# Substitutions in a nanobody against an HTH luxR-type domain-containing protein

The target is an HTH luxR-type domain-containing protein from Actinomycetes.

Target sequence: MQLAAAGHTVLPPGTAKGLLAGVARSALPDGLTARDVEVLTCLGEGLSNAQIGARLHLTEQTVKGYVSRVLTKLGCTNRTQAGLLAQRYGLGSD

Starting nanobody, numbered sequentially along the chain: QVQLVESGGGLVQPGGSLRLSCAASGFTISNYNMAWFRQAPGKEREGVSWLVSRIGLTTYVDSVKDRFTISRHNANNTVYLQMNMLKPEDTAIYYCAATSSRRFYVSSGGYDYWGQGTQVTVSS

Predicted structure:
């Protein structure tokens, strides 16, 4: 389970390069709610929707909706991109 | 030792404004996530506004959005809450809170350090 180590995100080859290009956009959009930021933080920790639901006391389906909304607000195409953005800003695991 | 001291509370008429201050000592606010919470009589403590200090991100509970503004002044190591268009339902004890965790928390349980609170009363 090396993929779960704090501060160590393991991605398939090629994924990180494309995501880093997207993450280079450093400005966060207006309109992130407190819940959005909470979910974004969890994405930066590499949590699954089920794990996010357990932490935040939400159903997996509700989490899926929040993740989708966060991706849209950030202009990210996938959760890995959002997670890398969160890590860049220092959100997530200590 | 970490200390947070709130000030600026008081009695104000509906529609009025107040500016709360939270002076921090024992740590540098730019390294901590900061928040304002409030507790009205008979209610649970609720989050009002949050500042993710490393990136300057601010967010608010819906009921105060566009009326309240959280800010910081790093030279004074102080966080502010500008409260405009105050309503009777804003009456509460307001608390400043801080955590060194990089994790962002909405709920009070995520915060390690708390001030004593300052009373805000909105009444005619």

All structures and outcomes here are computed predictions, with no binding measured.

Mutant 1. With F104K in the binder's CDR3, the complex is predicted to be looser than with the starting nanobody, which remains the working design. F104 rests against the target's helical residues A34, V37 and E38, whereas the lysine mutant cannot be placed reliably. A flexible, charged side chain probably covers this largely nonpolar patch less well than a phenyl ring.

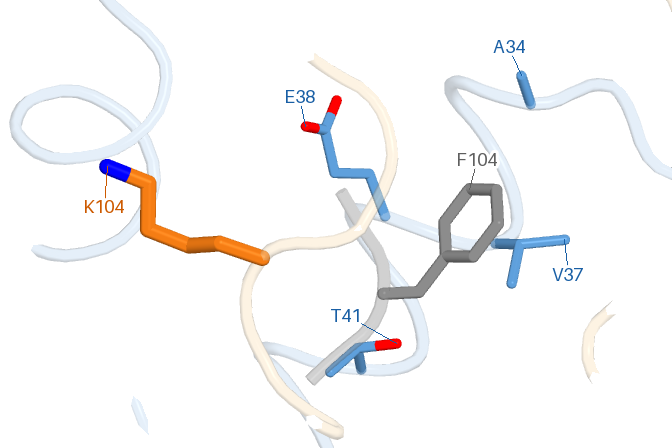
F104K overlaid on the earlier pose, with the old side chain gray, the new one orange, and target A34, V37, E38 and T41 blue. Throughout, dashed lines are the polar contacts of just the one model drawn; some don't hold up in repeat predictions, and the text doesn't count them.

Mutant 2. The S101K and R103L mutant is expected to bind less well than the working design. S101 hydrogen-bonds to target D94, while R103 forms a salt bridge with target E45 and a backbone hydrogen bond with target G92. The new contacts are uncertain, but leucine cannot keep the salt bridge, and lysine may be too long to replace serine.

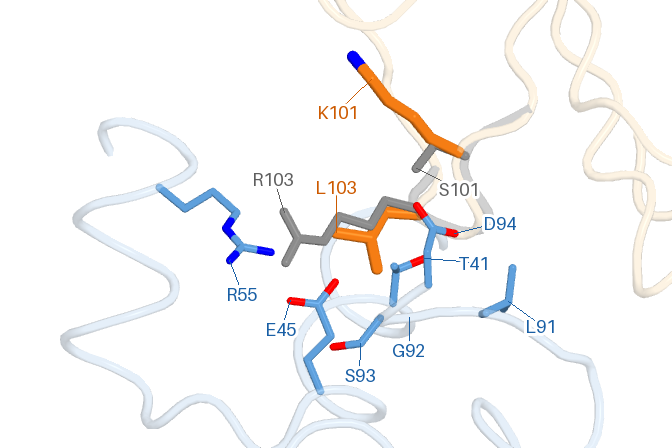
S101K and R103L overlaid on the earlier pose, near target E45, R55, G92 and D94.

Mutant 3. Together, L57V, R102Y and Y105W weaken predicted affinity. In the working design, L57 meets target L28 and V37, R102 lies against target G90 and D94, and Y105 grazes target E38. No dependable arrangement emerges for the mutant. Shorter reach at 57 or bulky rings in CDR3 could be responsible.

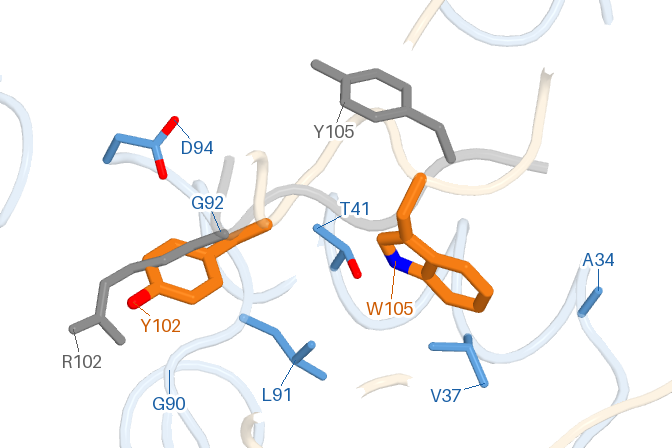
R102Y and Y105W overlaid on the earlier pose, near target V37, T41, G90 and D94.

Mutant 4. If L57I, R102S and F104W are made, modelled binding goes down. The binder's position becomes uncertain, and with it the contacts of L57 with target L28 and R102 with target G90. Tryptophan may be too large for the site of F104 beside target V37, although the three effects cannot be separated.

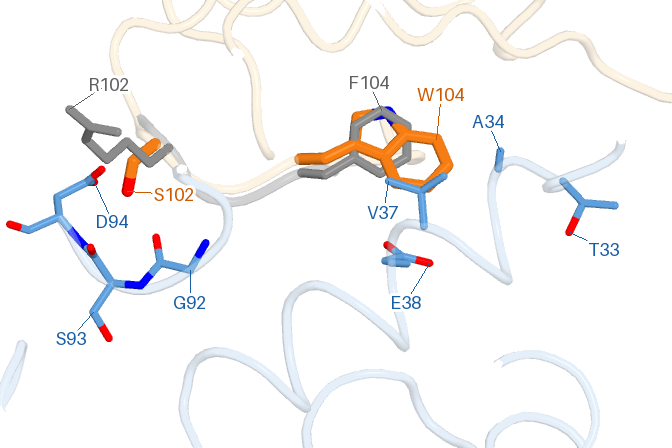
R102S and F104W overlaid on the earlier pose, near target A34, V37, E38 and D94.

Mutant 5. The mutant bearing I55Y, S101T and F104Q is predicted to associate less readily than the working design. The original residues touch target Y89, D94 and the patch around V37, respectively, and their replacements have no well-defined contacts. Polar glutamine plausibly suits that patch poorly, but added bulk at 55 or 101 may also matter.

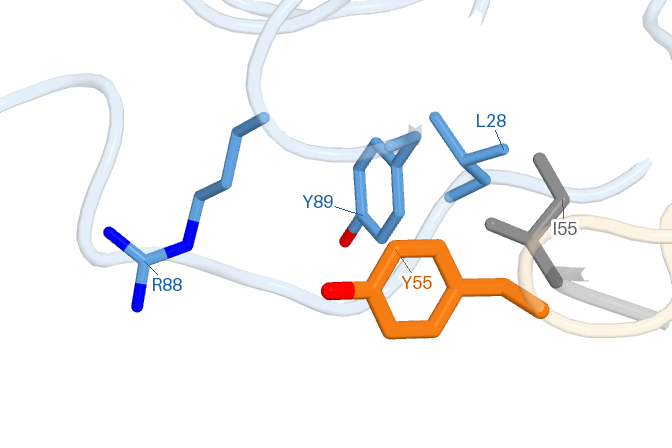
I55Y overlaid on the earlier pose, near target L28, R88 and Y89.

Mutant 6. For Y105K with V106S, the prediction is a gain in affinity. K105 only brushes target E38, as tyrosine does. S106 gives up valine's packing against target A34 and E38, but keeps the backbone hydrogen bond to E38 and adds one from its hydroxyl. A donor and a nearby positive charge should both suit a glutamate, so either substitution may help. Both enter the working design.

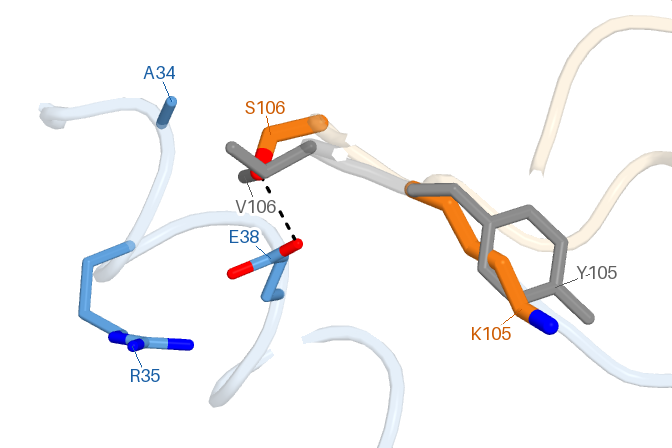
Y105K and V106S beside target A34, R35 and E38.

Mutant 7. With S101A, F104H and S106V, the complex is predicted to be much looser than with the working design. Alanine and valine remove the hydroxyls that bond to target D94 and E38, and histidine offers a smaller, more polar ring to target A34 and V37. Any of these may contribute, as the mutant's placement is unresolved.

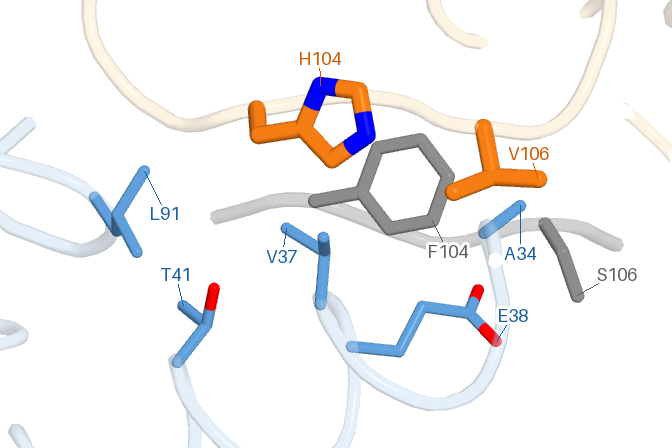
F104H and S106V beside target A34, V37, E38, T41 and L91.

Mutant 8. The W50Y mutant underperforms the working design in computed binding. W50, in CDR2, sits against target A34, while no trustworthy contacts can be assigned to tyrosine. The broader indole probably covers the small alanine side chain better.

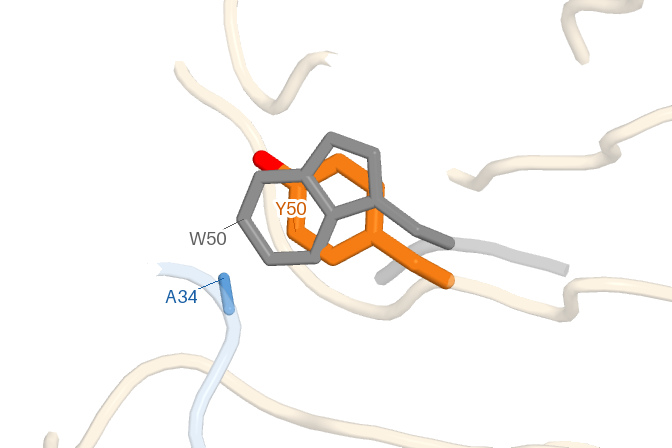
W50Y beside target A34.

Mutant 9. Pairing F104H with S106V greatly weakens predicted affinity. The phenyl ring against target V37 and the hydroxyl bonded to target E38 are again removed, and the binding geometry is again unclear. S101 is intact here, so a large loss does not require S101A, but the shares of the other two substitutions remain unknown.

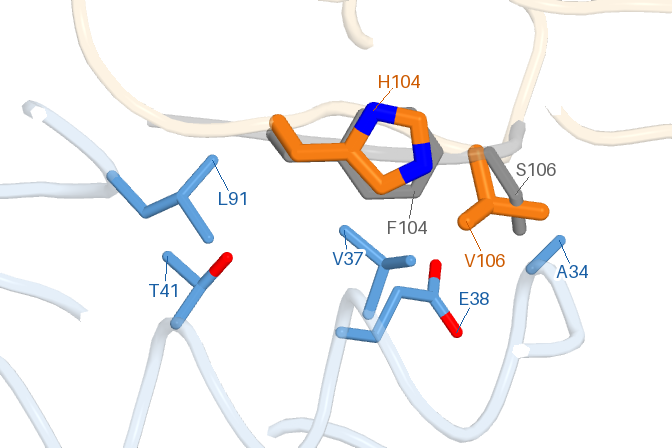
F104H and S106V overlaid on the earlier pose, near target A34, V37 and E38.

Mutant 10. When V52L and I55M are introduced, expected binding falls. V52 and I55 contact target L91 and Y89, respectively, and the mutant has no convincing bound arrangement. Both replacements are hydrophobic but longer, which suggests that shape matters on this side of CDR2.

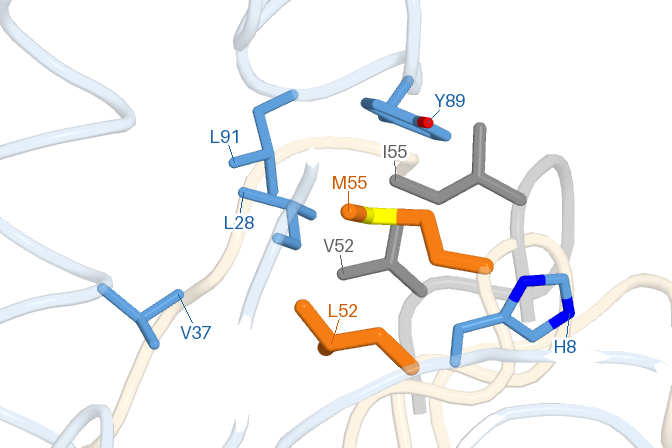
V52L and I55M beside target L28, V37, Y89 and L91.

Mutant 11. A binder carrying I55V, G56D and S108A is predicted to associate more readily than the working design. The smaller V55 retains the contact with target Y89, while positions 56 and 108 have no persistent target contact before or after. The contacts do not explain the gain. All three substitutions are carried forward.

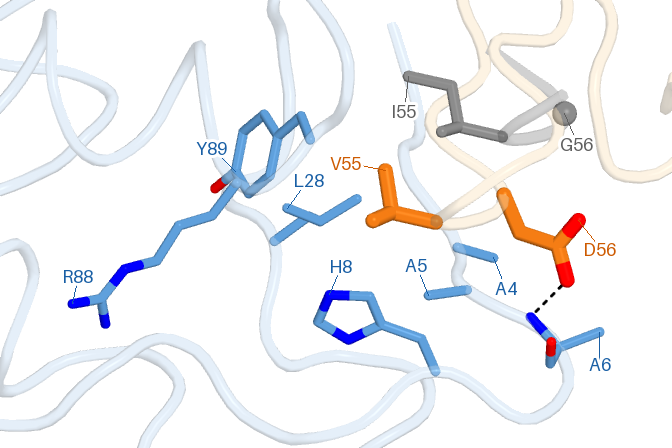
I55V and G56D with target H8, L28, R88 and Y89.

Mutant 12. For R103Y, the expectation is a large loss of affinity. In the working design, R103 lies along target T41 and R55, bridges to target E45 and bonds through its backbone to target G92. The tyrosine mutant cannot be positioned with confidence. Pairing with E45 seems to outweigh repulsion from R55, and a neutral ring cannot supply that pairing.

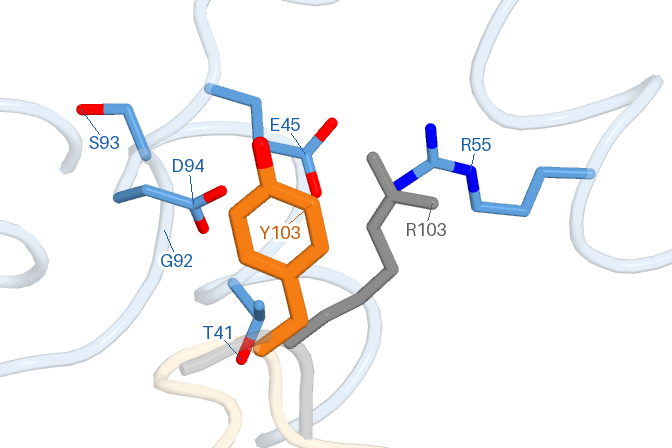
R103Y beside target T41, E45, R55 and G92.

Mutant 13. With G109S, the complex is predicted to be tighter than with the working design. Neither residue makes a lasting contact with the target, so the interface offers no direct explanation. Serine allows fewer backbone conformations than glycine and may steady CDR3. It joins the working design.

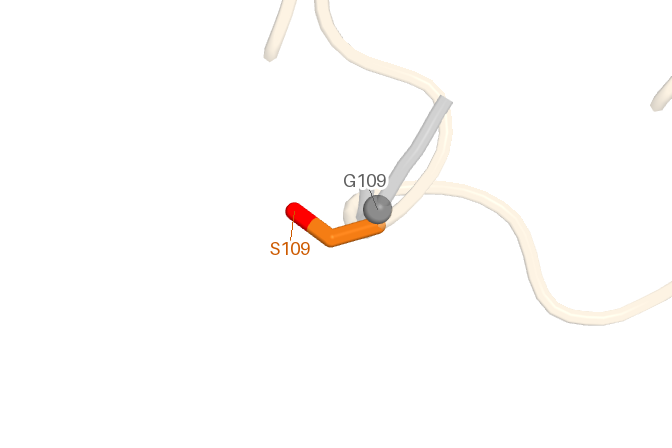
G109S, with no target residue near enough to be drawn.

Mutant 14. The D56F mutant falls far short of the working design in modelled binding. Neither side chain touches the target consistently, yet the binder shifts. V52 loses target L91, and R102 loses both its contact with target G90 and its backbone hydrogen bond to target G92. Adding a large ring or removing the charge apparently disturbs contacts elsewhere.

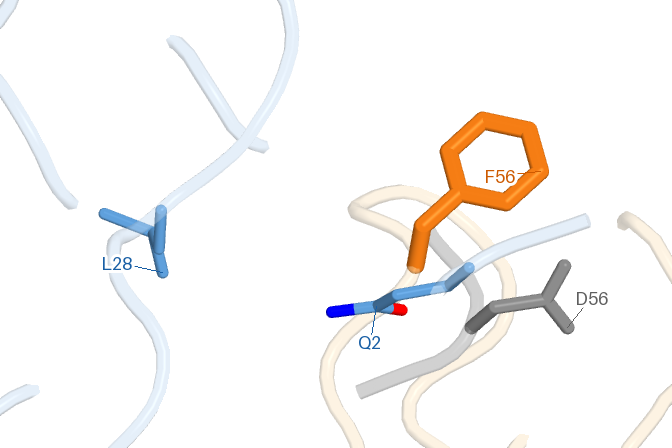
D56F with target Q2 and L28.

Mutant 15. Combining S101H, R103K and F104Y sharply lowers predicted affinity. The original residues engage target D94, E45 and the patch around V37, respectively, and the mutant's contacts are indeterminate. Lysine keeps the charge and tyrosine the ring, so exact geometry may matter, although histidine at 101 could also account for the loss.

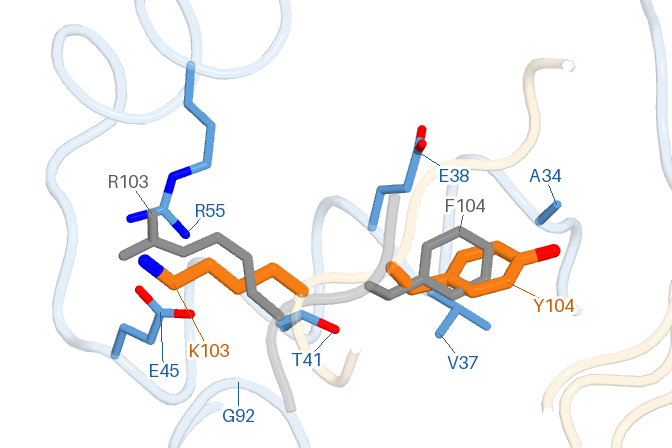
R103K and F104Y beside target A34, V37, E38, E45 and R55.

Mutant 16. If R54F, L57R and K105D are made, computed binding drops steeply. R54 skims target R88, Y89 and G90, L57 nestles against target L32 and V37, and K105 lies near target E38. Without a reliable placement for the mutant, two plausible causes are a charge forced among nonpolar residues at 57 and repulsion between D105 and target E38.

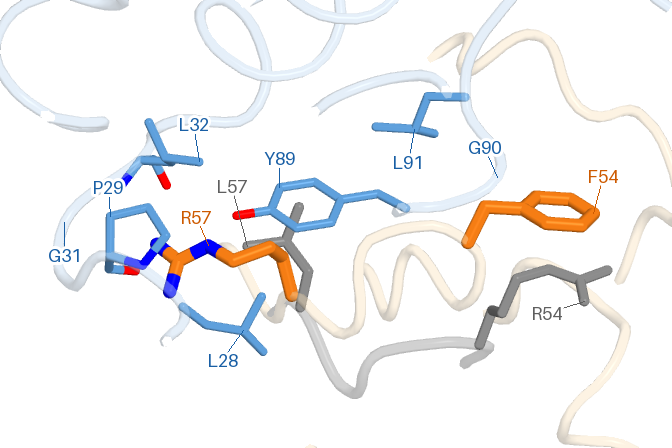
R54F and L57R overlaid on the earlier pose, near target L28, L32, Y89 and L91.

The best design is mutant 13, which carries I55V, G56D, Y105K, V106S, S108A and G109S. It is predicted to bind far better than the starting nanobody, with moderate confidence in the modelled interface.

Final sequence: QVQLVESGGGLVQPGGSLRLSCAASGFTISNYNMAWFRQAPGKEREGVSWLVSRVDLTTYVDSVKDRFTISRHNANNTVYLQMNMLKPEDTAIYYCAATSSRRFKSSASGYDYWGQGTQVTVSS

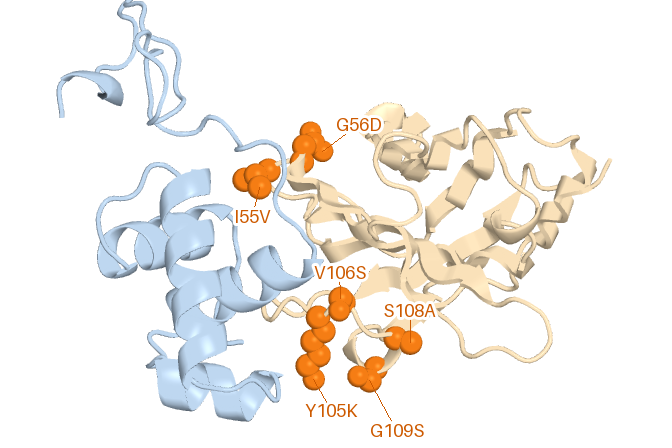
The final complex, with the target pale blue, the binder pale orange, and side chains that differ from the start as orange spheres.

Against this target, the predictions favor closely fitted nonpolar side chains bordered by polar contacts. Binder W50, L57 and F104 cover the surface formed by target L32, A34 and V37, while compact valines at 52 and 55 meet target L91, Y89 and L28. Binder R103 supplies a long, positive side chain for target E45. Small hydroxyl-bearing residues make hydrogen bonds: S101 to target D94, S106 to target E38, and the untested T59 to the backbone of target L32 and A34. The backbones of binder R102 and R103 pair with target G92.

At the margins, the predictions favor serine over glycine at binder position 109 and aspartate over phenylalanine at 56, while K105 and A108 are supported only in combination with other substitutions. They disfavor lysine at 104 and tyrosine at 50 or 103. Less certainly, because these changes come in groups, they also disfavor other replacements for F104, longer side chains at 52 and 55, a positive charge at 57, and an acidic residue near target E38.